# Mutating an antibody Fv against a phage tail assembly protein

The target was a phage tail assembly protein from Negativicutes: MKEKENELVNAEIVDQENILHLTTPLPNGQTEIYFDFAKLNGYALLACMSQAKKKDKLMTVPALSMEYQAMVAAAAAKMKYDDILNLSGPDFMAACLKAQNFLLPKEP

The starting binder was an Fv with heavy-chain (HC) and light-chain (LC) variable domains: VH: QVQLVQSGAEVKKPGASVKVSCKAFGYTLTYSIVHWVRQAPGQGLEWVGWILFSEGITRYAQKFQGRVTMTRDTSISTAYMELSRLRSDDTAVYYCARARLLGFPRFPSWGQGTMVTVSS VL: DIQMTQSPSSVSASVGDRVTIACQASQYIFFFLNWYQQRPGKAPQLLIYAAITLASGVPSRFSGSGSGTDFTLTINSLQPEDFATYYCQQLNEYGSTFGGGTKLEIK

Here is the predicted structure of the unmutated complex.
Amino acid sequence: MKEKENELVNAEIVDQENILHLTTPLPNGQTEIYFDFAKLNGYALLACMSQAKKKDKLMTVPALSMEYQAMVAAAAAKMKYDDILNLSGPDFMAACLKAQNFLLPKEP
Amino acid sequence: QVQLVQSGAEVKKPGASVKVSCKAFGYTLTYSIVHWVRQAPGQGLEWVGWILFSEGITRYAQKFQGRVTMTRDTSISTAYMELSRLRSDDTAVYYCARARLLGFPRFPSWGQGTMVTVSS
Amino acid sequence: DIQMTQSPSSVSASVGDRVTIACQASQYIFFFLNWYQQRPGKAPQLLIYAAITLASGVPSRFSGSGSGTDFTLTINSLQPEDFATYYCQQLNEYGSTFGGGTKLEIK
Repeated sequence: MKEKENELVNAEIVDQENILHLTTPLPNGQTEIYFDFAKLNGYALLACMSQAKKKDKLMTVPALSMEYQAMVAAAAAKMKYDDILNLSGPDFMAACLKAQNFLLPKEP
Repeated sequence: QVQLVQSGAEVKKPGASVKVSCKAFGYTLTYSIVHWVRQAPGQGLEWVGWILFSEGITRYAQKFQGRVTMTRDTSISTAYMELSRLRSDDTAVYYCARARLLGFPRFPSWGQGTMVTVSS
Repeated sequence: DIQMTQSPSSVSASVGDRVTIACQASQYIFFFLNWYQQRPGKAPQLLIYAAITLASGVPSRFSGSGSGTDFTLTINSLQPEDFATYYCQQLNEYGSTFGGGTKLEIK
């Protein structure tokens, strides 16, 4: 009973970390974006990195680059990079932070 | 409680180098970016650079490029900043500050500061 | 490089007063702006990050506002411990720039 309850809470926490509740709906009326980071493999991440380096030539640590974070967020959401850039300022930054959370190691 | 403890005050002549240490107590710096910020007497805060503690990757303010080197020793949770070819206008208190890798970038933890005086 | 212009450079006020401090970025920085308090002889302490979010343990009389290029720190009902110098900070992956500081002095 406690183990099932903990599993459900953990699943909800993971979904919340991967769901962005938009302050400004998308043009199609959508109010949330889901980021499926777990399905991104190394090929996808390297493709994002290649594109990010073209836009952010000063990039030193890809996981800290907003350009790379935005491209990873777009890939995880199955959206175009430009669609992420067209989000409101707060929503754009939240999307980048979701990607950052995926890309960087967490403290235990 | 997070504590960053820096090495003691230094008096140097122009042309010398100084190396300041910043040691973490009570937690590891593995998940941290260590920044260095200086403050000349009576002046504001000036960013010097950062080091990604786990990897040793650095970035320096353009003003200090070629004169500053930041390093770390992961075994003792200590970051270092070395400034070479010192001039009198390098006289300042040098602070280390910790940012977490994750989350919004900010400095919730600062060392006590190290006064570096450069005089002939 | 991003320049951070802070105003005023100093302000005189009394306990109980409300004070506002402005910070302006030379280019758009979204809400990547932090505020610090520095007492004489002490290291800076984080007050606000992400323009509006109070750091842990910071009294609610402090508030931040703004986005883009124009930001404000407000201190309601000043207390004796609030007389210090305040700095805004822009911080991103490339580095950081601080404002010139605002010294808040007792009248």

The site on the target combined a largely hydrophobic helical surface, including Leu64, Met66, Phe92, Met93 and Leu97, with loop segments around Asp56–Val61 and Leu104–Pro108.

Binder residues carry an HC or LC label, and numbering runs sequentially along each chain. All structures and binding effects here were computed, and would need experiments to confirm them.

## Step 1: HC L52M and G103N

HC Leu52 in CDR-H2 rested against target Val61, while HC Gly103 in CDR-H3 hydrogen-bonded through its backbone to target Gln100. With methionine and asparagine in their places, predicted affinity fell sharply, and the start remained the baseline.

The variant could not be placed reliably on the target. The loop may have needed glycine's small size or flexibility, but either mutation could have been responsible.

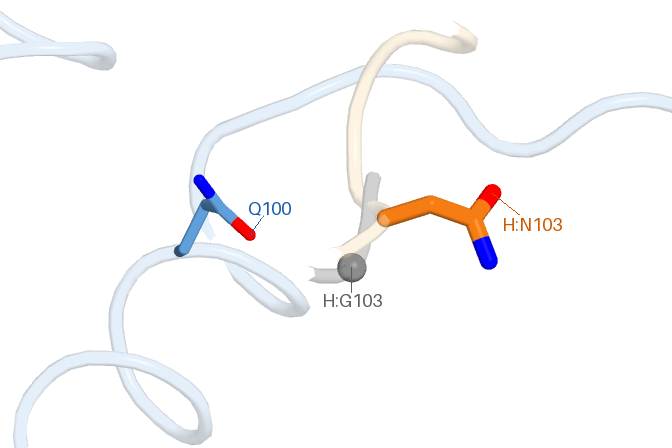
HC G103N near target Gln100, overlaid on the earlier pose, with the old residue in gray, the new in orange and the target in blue. These views use one predicted model apiece and draw its polar contacts as dashes; the text follows the consensus of the predictions, so the two can differ.

## Step 2: HC L102F and LC E93R

Phenylalanine replaced HC Leu102, which touched target Gln100, Leu104 and Lys106 from CDR-H3. Arginine replaced LC Glu93 in CDR-L3, which lay against target Leu64 and Ser65, near the similarly charged Asp56. The pair scored far below the baseline and was dropped.

No dependable binding geometry emerged, so contacts could not explain the loss.

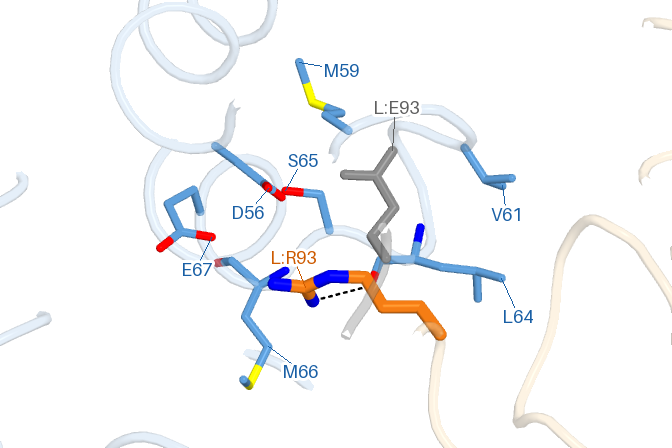
LC E93R beside target Asp56, Leu64, Ser65 and Met66.

## Step 3: HC L102R

HC Leu102, still against target Gln100, Leu104 and Lys106, next became arginine. Predicted affinity rose greatly, making this the new baseline.

The arginine kept the packing with target Leu104 and Lys106, and also lay against Asn101 and hydrogen-bonded to its backbone. Nearby, HC Phe104 gained contact with target Met93 and Leu97. Arginine's long stem probably preserved leucine-like packing while its tip reached a backbone carbonyl.

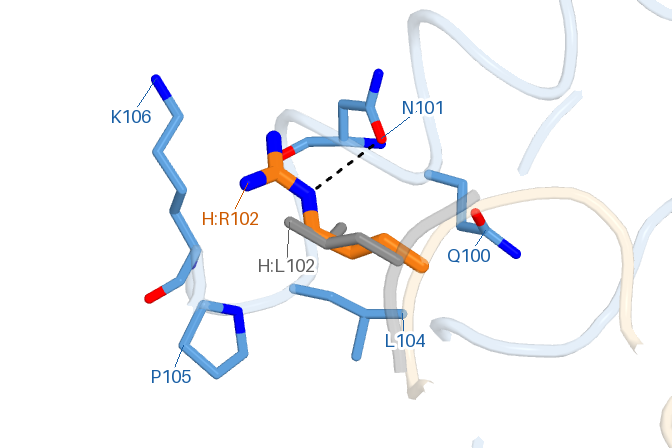
HC L102R among target Gln100, Asn101, Leu104 and Lys106.

## Step 4: HC G103S

Serine added a small side chain at HC Gly103, whose backbone bonded to target Gln100. The mutation was predicted to be strongly deleterious and was not kept.

As with asparagine here, the complex could not be modelled with confidence. This time the mutation stood alone, suggesting that the position lacked room for a side chain or required a backbone shape that favors glycine.

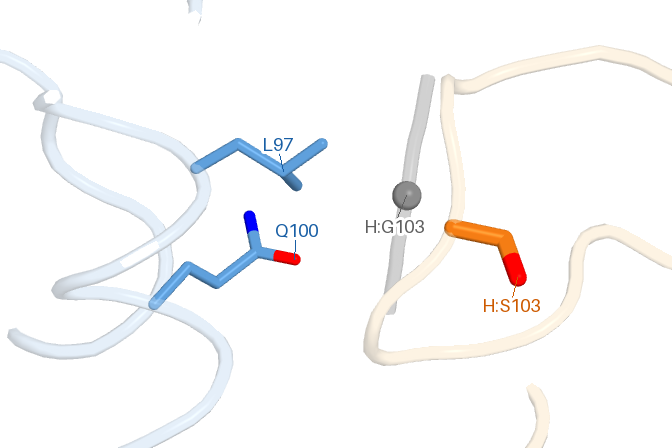
HC G103S with target Leu97 and Gln100.

## Step 5: LC F32L and E93Q

LC Phe32 in CDR-L1 contacted target Met66 and Met93. LC Glu93, still near target Asp56, now touched Leu64 and bonded to the Met66 backbone. Changing them to leucine and glutamine was predicted to improve binding, and both were carried forward.

LC Leu32 retained only target Met93, which HC Phe104 stopped touching. LC Gln93 hydrogen-bonded to target Asp56 and lay against Leu64 and Ser65. Relief of charge repulsion was a plausible contributor, although neither mutation was tested alone.

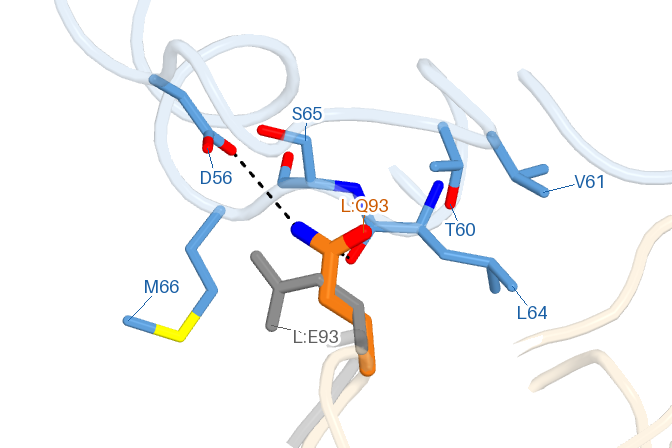
LC E93Q near target Asp56, Leu64, Ser65 and Met66.

## Step 6: HC R100E

HC Arg100 in CDR-H3 formed a salt bridge with target Glu107. When it became glutamate, predicted affinity fell, so arginine stayed.

Two negative charges now sat close together, probably turning an attraction into a repulsion.

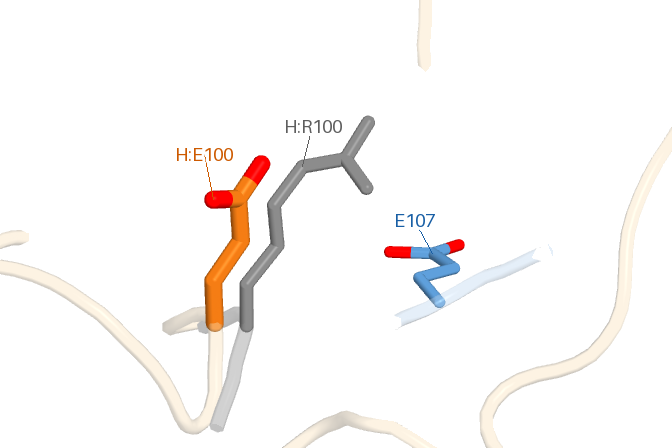
HC R100E and target Glu107.

## Step 7: HC L101I and R102Q

In CDR-H3, HC Leu101 leaned on target Pro105, while HC Arg102 bonded to target Asn101 and packed against it, Leu104 and Lys106. The variant with isoleucine and glutamine was expected to be a weaker binder and was set aside.

HC Ile101 touched target Leu104 and Pro105, HC Gln102 bonded to the target backbone at Asn101 and Leu104, and HC Tyr31 gained target Lys106. These contacts did not readily explain the decline, though losing arginine's charge or reach may have mattered.

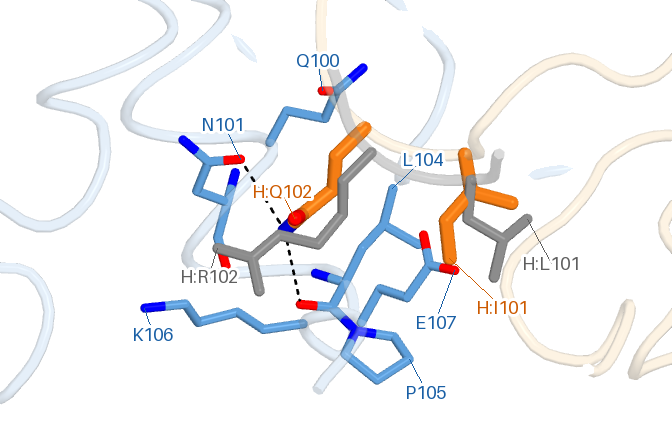
HC R102Q and L101I beside target Asn101, Leu104, Pro105 and Lys106.

## Step 8: HC R102L

HC Arg102, the hydrogen-bonding partner of target Asn101, was returned to leucine. The reversion scored below the baseline, which kept its arginine.

Leucine again met target Gln100, Leu104 and Lys106, but the bonds to Asn101 vanished, and LC Phe31 lost contact with target Met93. Hydrophobic packing alone appeared to serve this position less well.

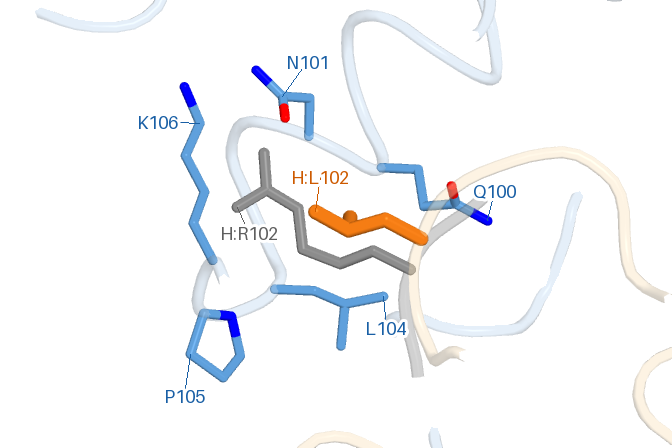
HC R102L with target Gln100, Asn101, Leu104 and Lys106.

## Step 9: HC Y31N and R59N

HC Tyr31 in CDR-H1 lay along target Pro105, Glu107 and Pro108. HC Arg59 in CDR-H2 hydrogen-bonded to target Thr60 and the Leu58 backbone. Asparagine at both positions was predicted to impair binding severely, and the baseline stood.

HC Asn31 only grazed target Pro105, and HC Asn59 made no lasting contact, although HC Phe104 regained target Met93. The shorter side chains probably loosened the hold on both target loops, in unknown proportions.

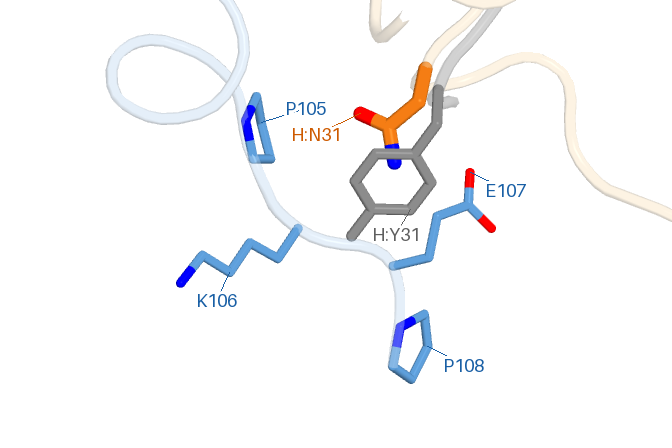
HC Y31N alongside target Pro105 through Pro108.

## Step 10: LC I52M

LC Ile52 in CDR-L2, which had no persistent contact with the target, became methionine. The swap was predicted to be roughly neutral and was not adopted.

Methionine did not engage the target either, which likely explained the indifference.

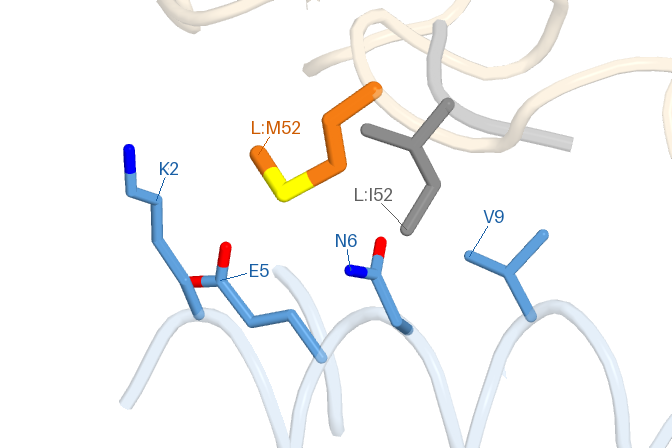
LC I52M with target Lys2, Glu5, Asn6 and Val9.

## Step 11: HC Y27H and F104Y

Histidine replaced HC Tyr27, a CDR-H1 residue without a stable target contact, and tyrosine replaced HC Phe104, which met target Leu97 from CDR-H3. Predicted affinity rose, and both mutations joined the baseline.

HC His27 remained unengaged and HC Tyr104 still touched target Leu97. The contacts therefore left the gain unexplained, and neither mutation could be credited separately.

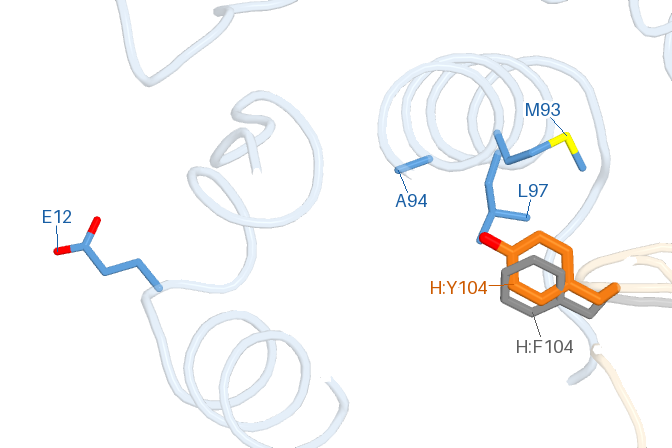
HC F104Y near target Met93, Ala94 and Leu97.

## Step 12: HC Y104T and LC F30V

Two aromatic rings gave way to smaller branched side chains. HC Tyr104 had rested on target Leu97, and LC Phe30 in CDR-L1 had covered target Met66, Phe92 and Met93. This combination was predicted to be deleterious and was discarded.

HC Thr104 scarcely reached target Leu97, while LC Val30 touched only target Gly89. Reduced coverage of the hydrophobic helices was the likely cost.

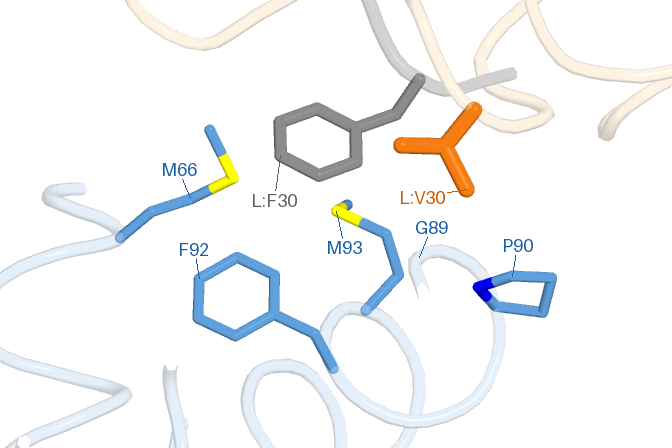
LC F30V with target Met66, Gly89, Phe92 and Met93.

## Step 13: HC L101T and LC F30W

HC Leu101, on target Pro105, became threonine, and LC Phe30, on target Met66, Phe92 and Met93, became tryptophan. The variant scored far below the baseline, so neither mutation was kept.

HC Thr101 lost target Pro105 and merely brushed Leu64, Gln100 and Leu104. LC Trp30 kept phenylalanine's partners and added target Gly89. Lost proline packing was one possible cause, but the larger ring may also have fitted poorly.

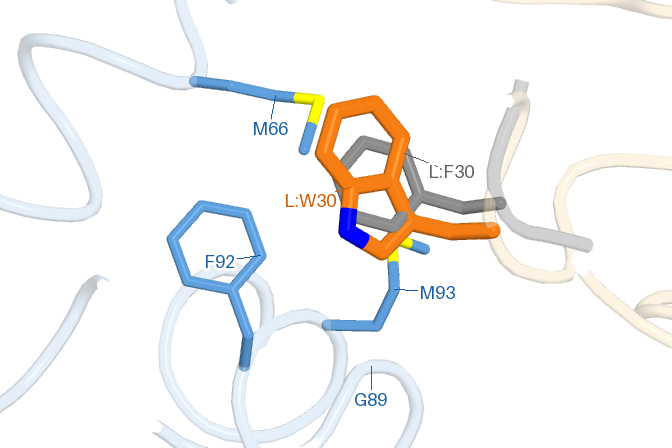
LC F30W beside target Met66, Gly89, Phe92 and Met93.

## Step 14: LC Q93S and Y94S

In the current baseline, LC Gln93 touched target Leu64 and Ser65. Its CDR-L3 neighbor, LC Tyr94, hydrogen-bonded to target Asp56 and packed against it and Leu58. With serine at both positions, predicted affinity fell, and the pair was dropped.

LC Ser93 touched target Leu64 and bonded to its backbone, but LC Ser94 had no consistent partner. The new bond apparently could not offset what the longer side chains had supplied.

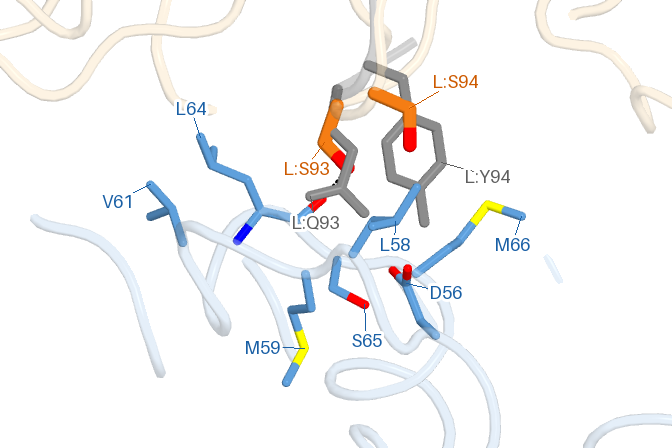
LC Q93S and Y94S near target Asp56, Leu58, Leu64 and Ser65.

## Step 15: HC R102K

HC Arg102 now bonded to the target backbone at Asn101 and Leu104, and packed against both residues and Lys106. Lysine, with the same positive charge, was predicted to impair binding, so arginine was retained.

Lysine kept those backbone bonds and added others to the target's Pro105 backbone and Asn101 side chain. However, it no longer touched target Lys106, and HC Leu101 lost target Pro105. Charge and hydrogen bonding thus seemed insufficient, and arginine's longer, flat-ended shape may have better supported the surrounding packing.

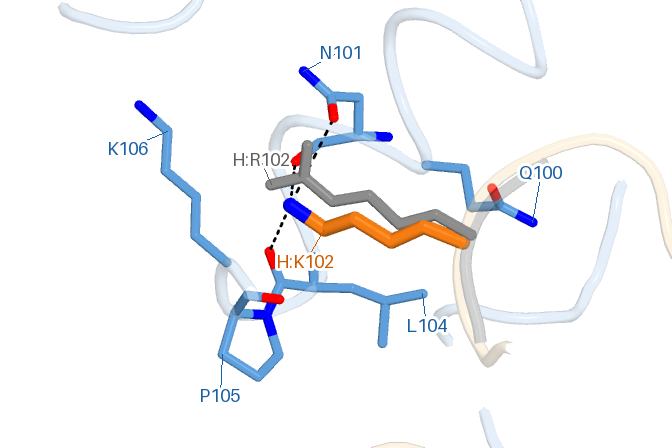
HC R102K among target Asn101, Leu104, Pro105 and Lys106.

## The final design

The best variant came from step 11: VH: QVQLVQSGAEVKKPGASVKVSCKAFGHTLTYSIVHWVRQAPGQGLEWVGWILFSEGITRYAQKFQGRVTMTRDTSISTAYMELSRLRSDDTAVYYCARARLRGYPRFPSWGQGTMVTVSS VL: DIQMTQSPSSVSASVGDRVTIACQASQYIFFLLNWYQQRPGKAPQLLIYAAITLASGVPSRFSGSGSGTDFTLTINSLQPEDFATYYCQQLNQYGSTFGGGTKLEIK

It carried HC Y27H, L102R and F104Y with LC F32L and E93Q. Its interface was modelled with confidence, and it was expected to be a much stronger binder than the start.

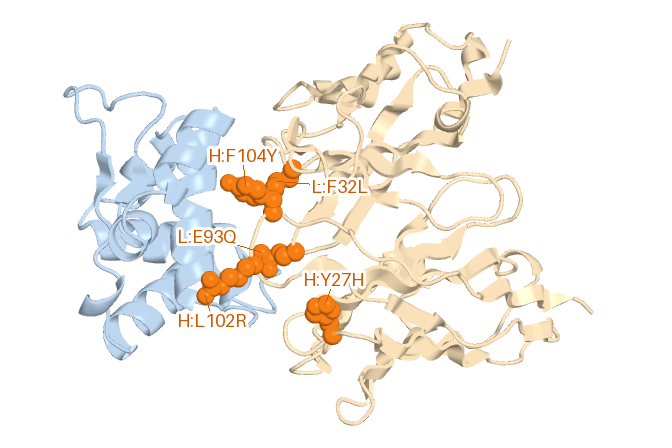
The final complex, with the target pale blue, the binder pale orange and the side chains that differ from the start as orange spheres.

## What this target wanted from a binder

The clearest predicted preferences lay in CDR-H3, where single mutations isolated them. They favored HC Arg102 over leucine or lysine along the target backbone near Asn101, HC Gly103 beside target Gln100, and positively charged HC Arg100 opposite target Glu107. HC Arg98 also paired with that glutamate but was never varied.

Paired mutations gave less certain guidance. Over the target's hydrophobic helices, the predictions favored aromatic rings at HC Tyr104 and LC Phe30, with LC Phe31 and Leu32 completing the cover. Around target Pro105, they favored the ample packing of HC Tyr31 and Leu101. At the target's Asp56–Val61 loop, they favored neutral LC Gln93 and the long hydrogen-bond donors LC Tyr94 and HC Arg59, while HC Leu52 and Ile57 covered target Val61.

The predictions argued against adding a side chain at HC Gly103, placing an acid beside target Glu107 or possibly Asp56, and trading large contact residues for short ones, even when a new hydrogen bond came with the trade.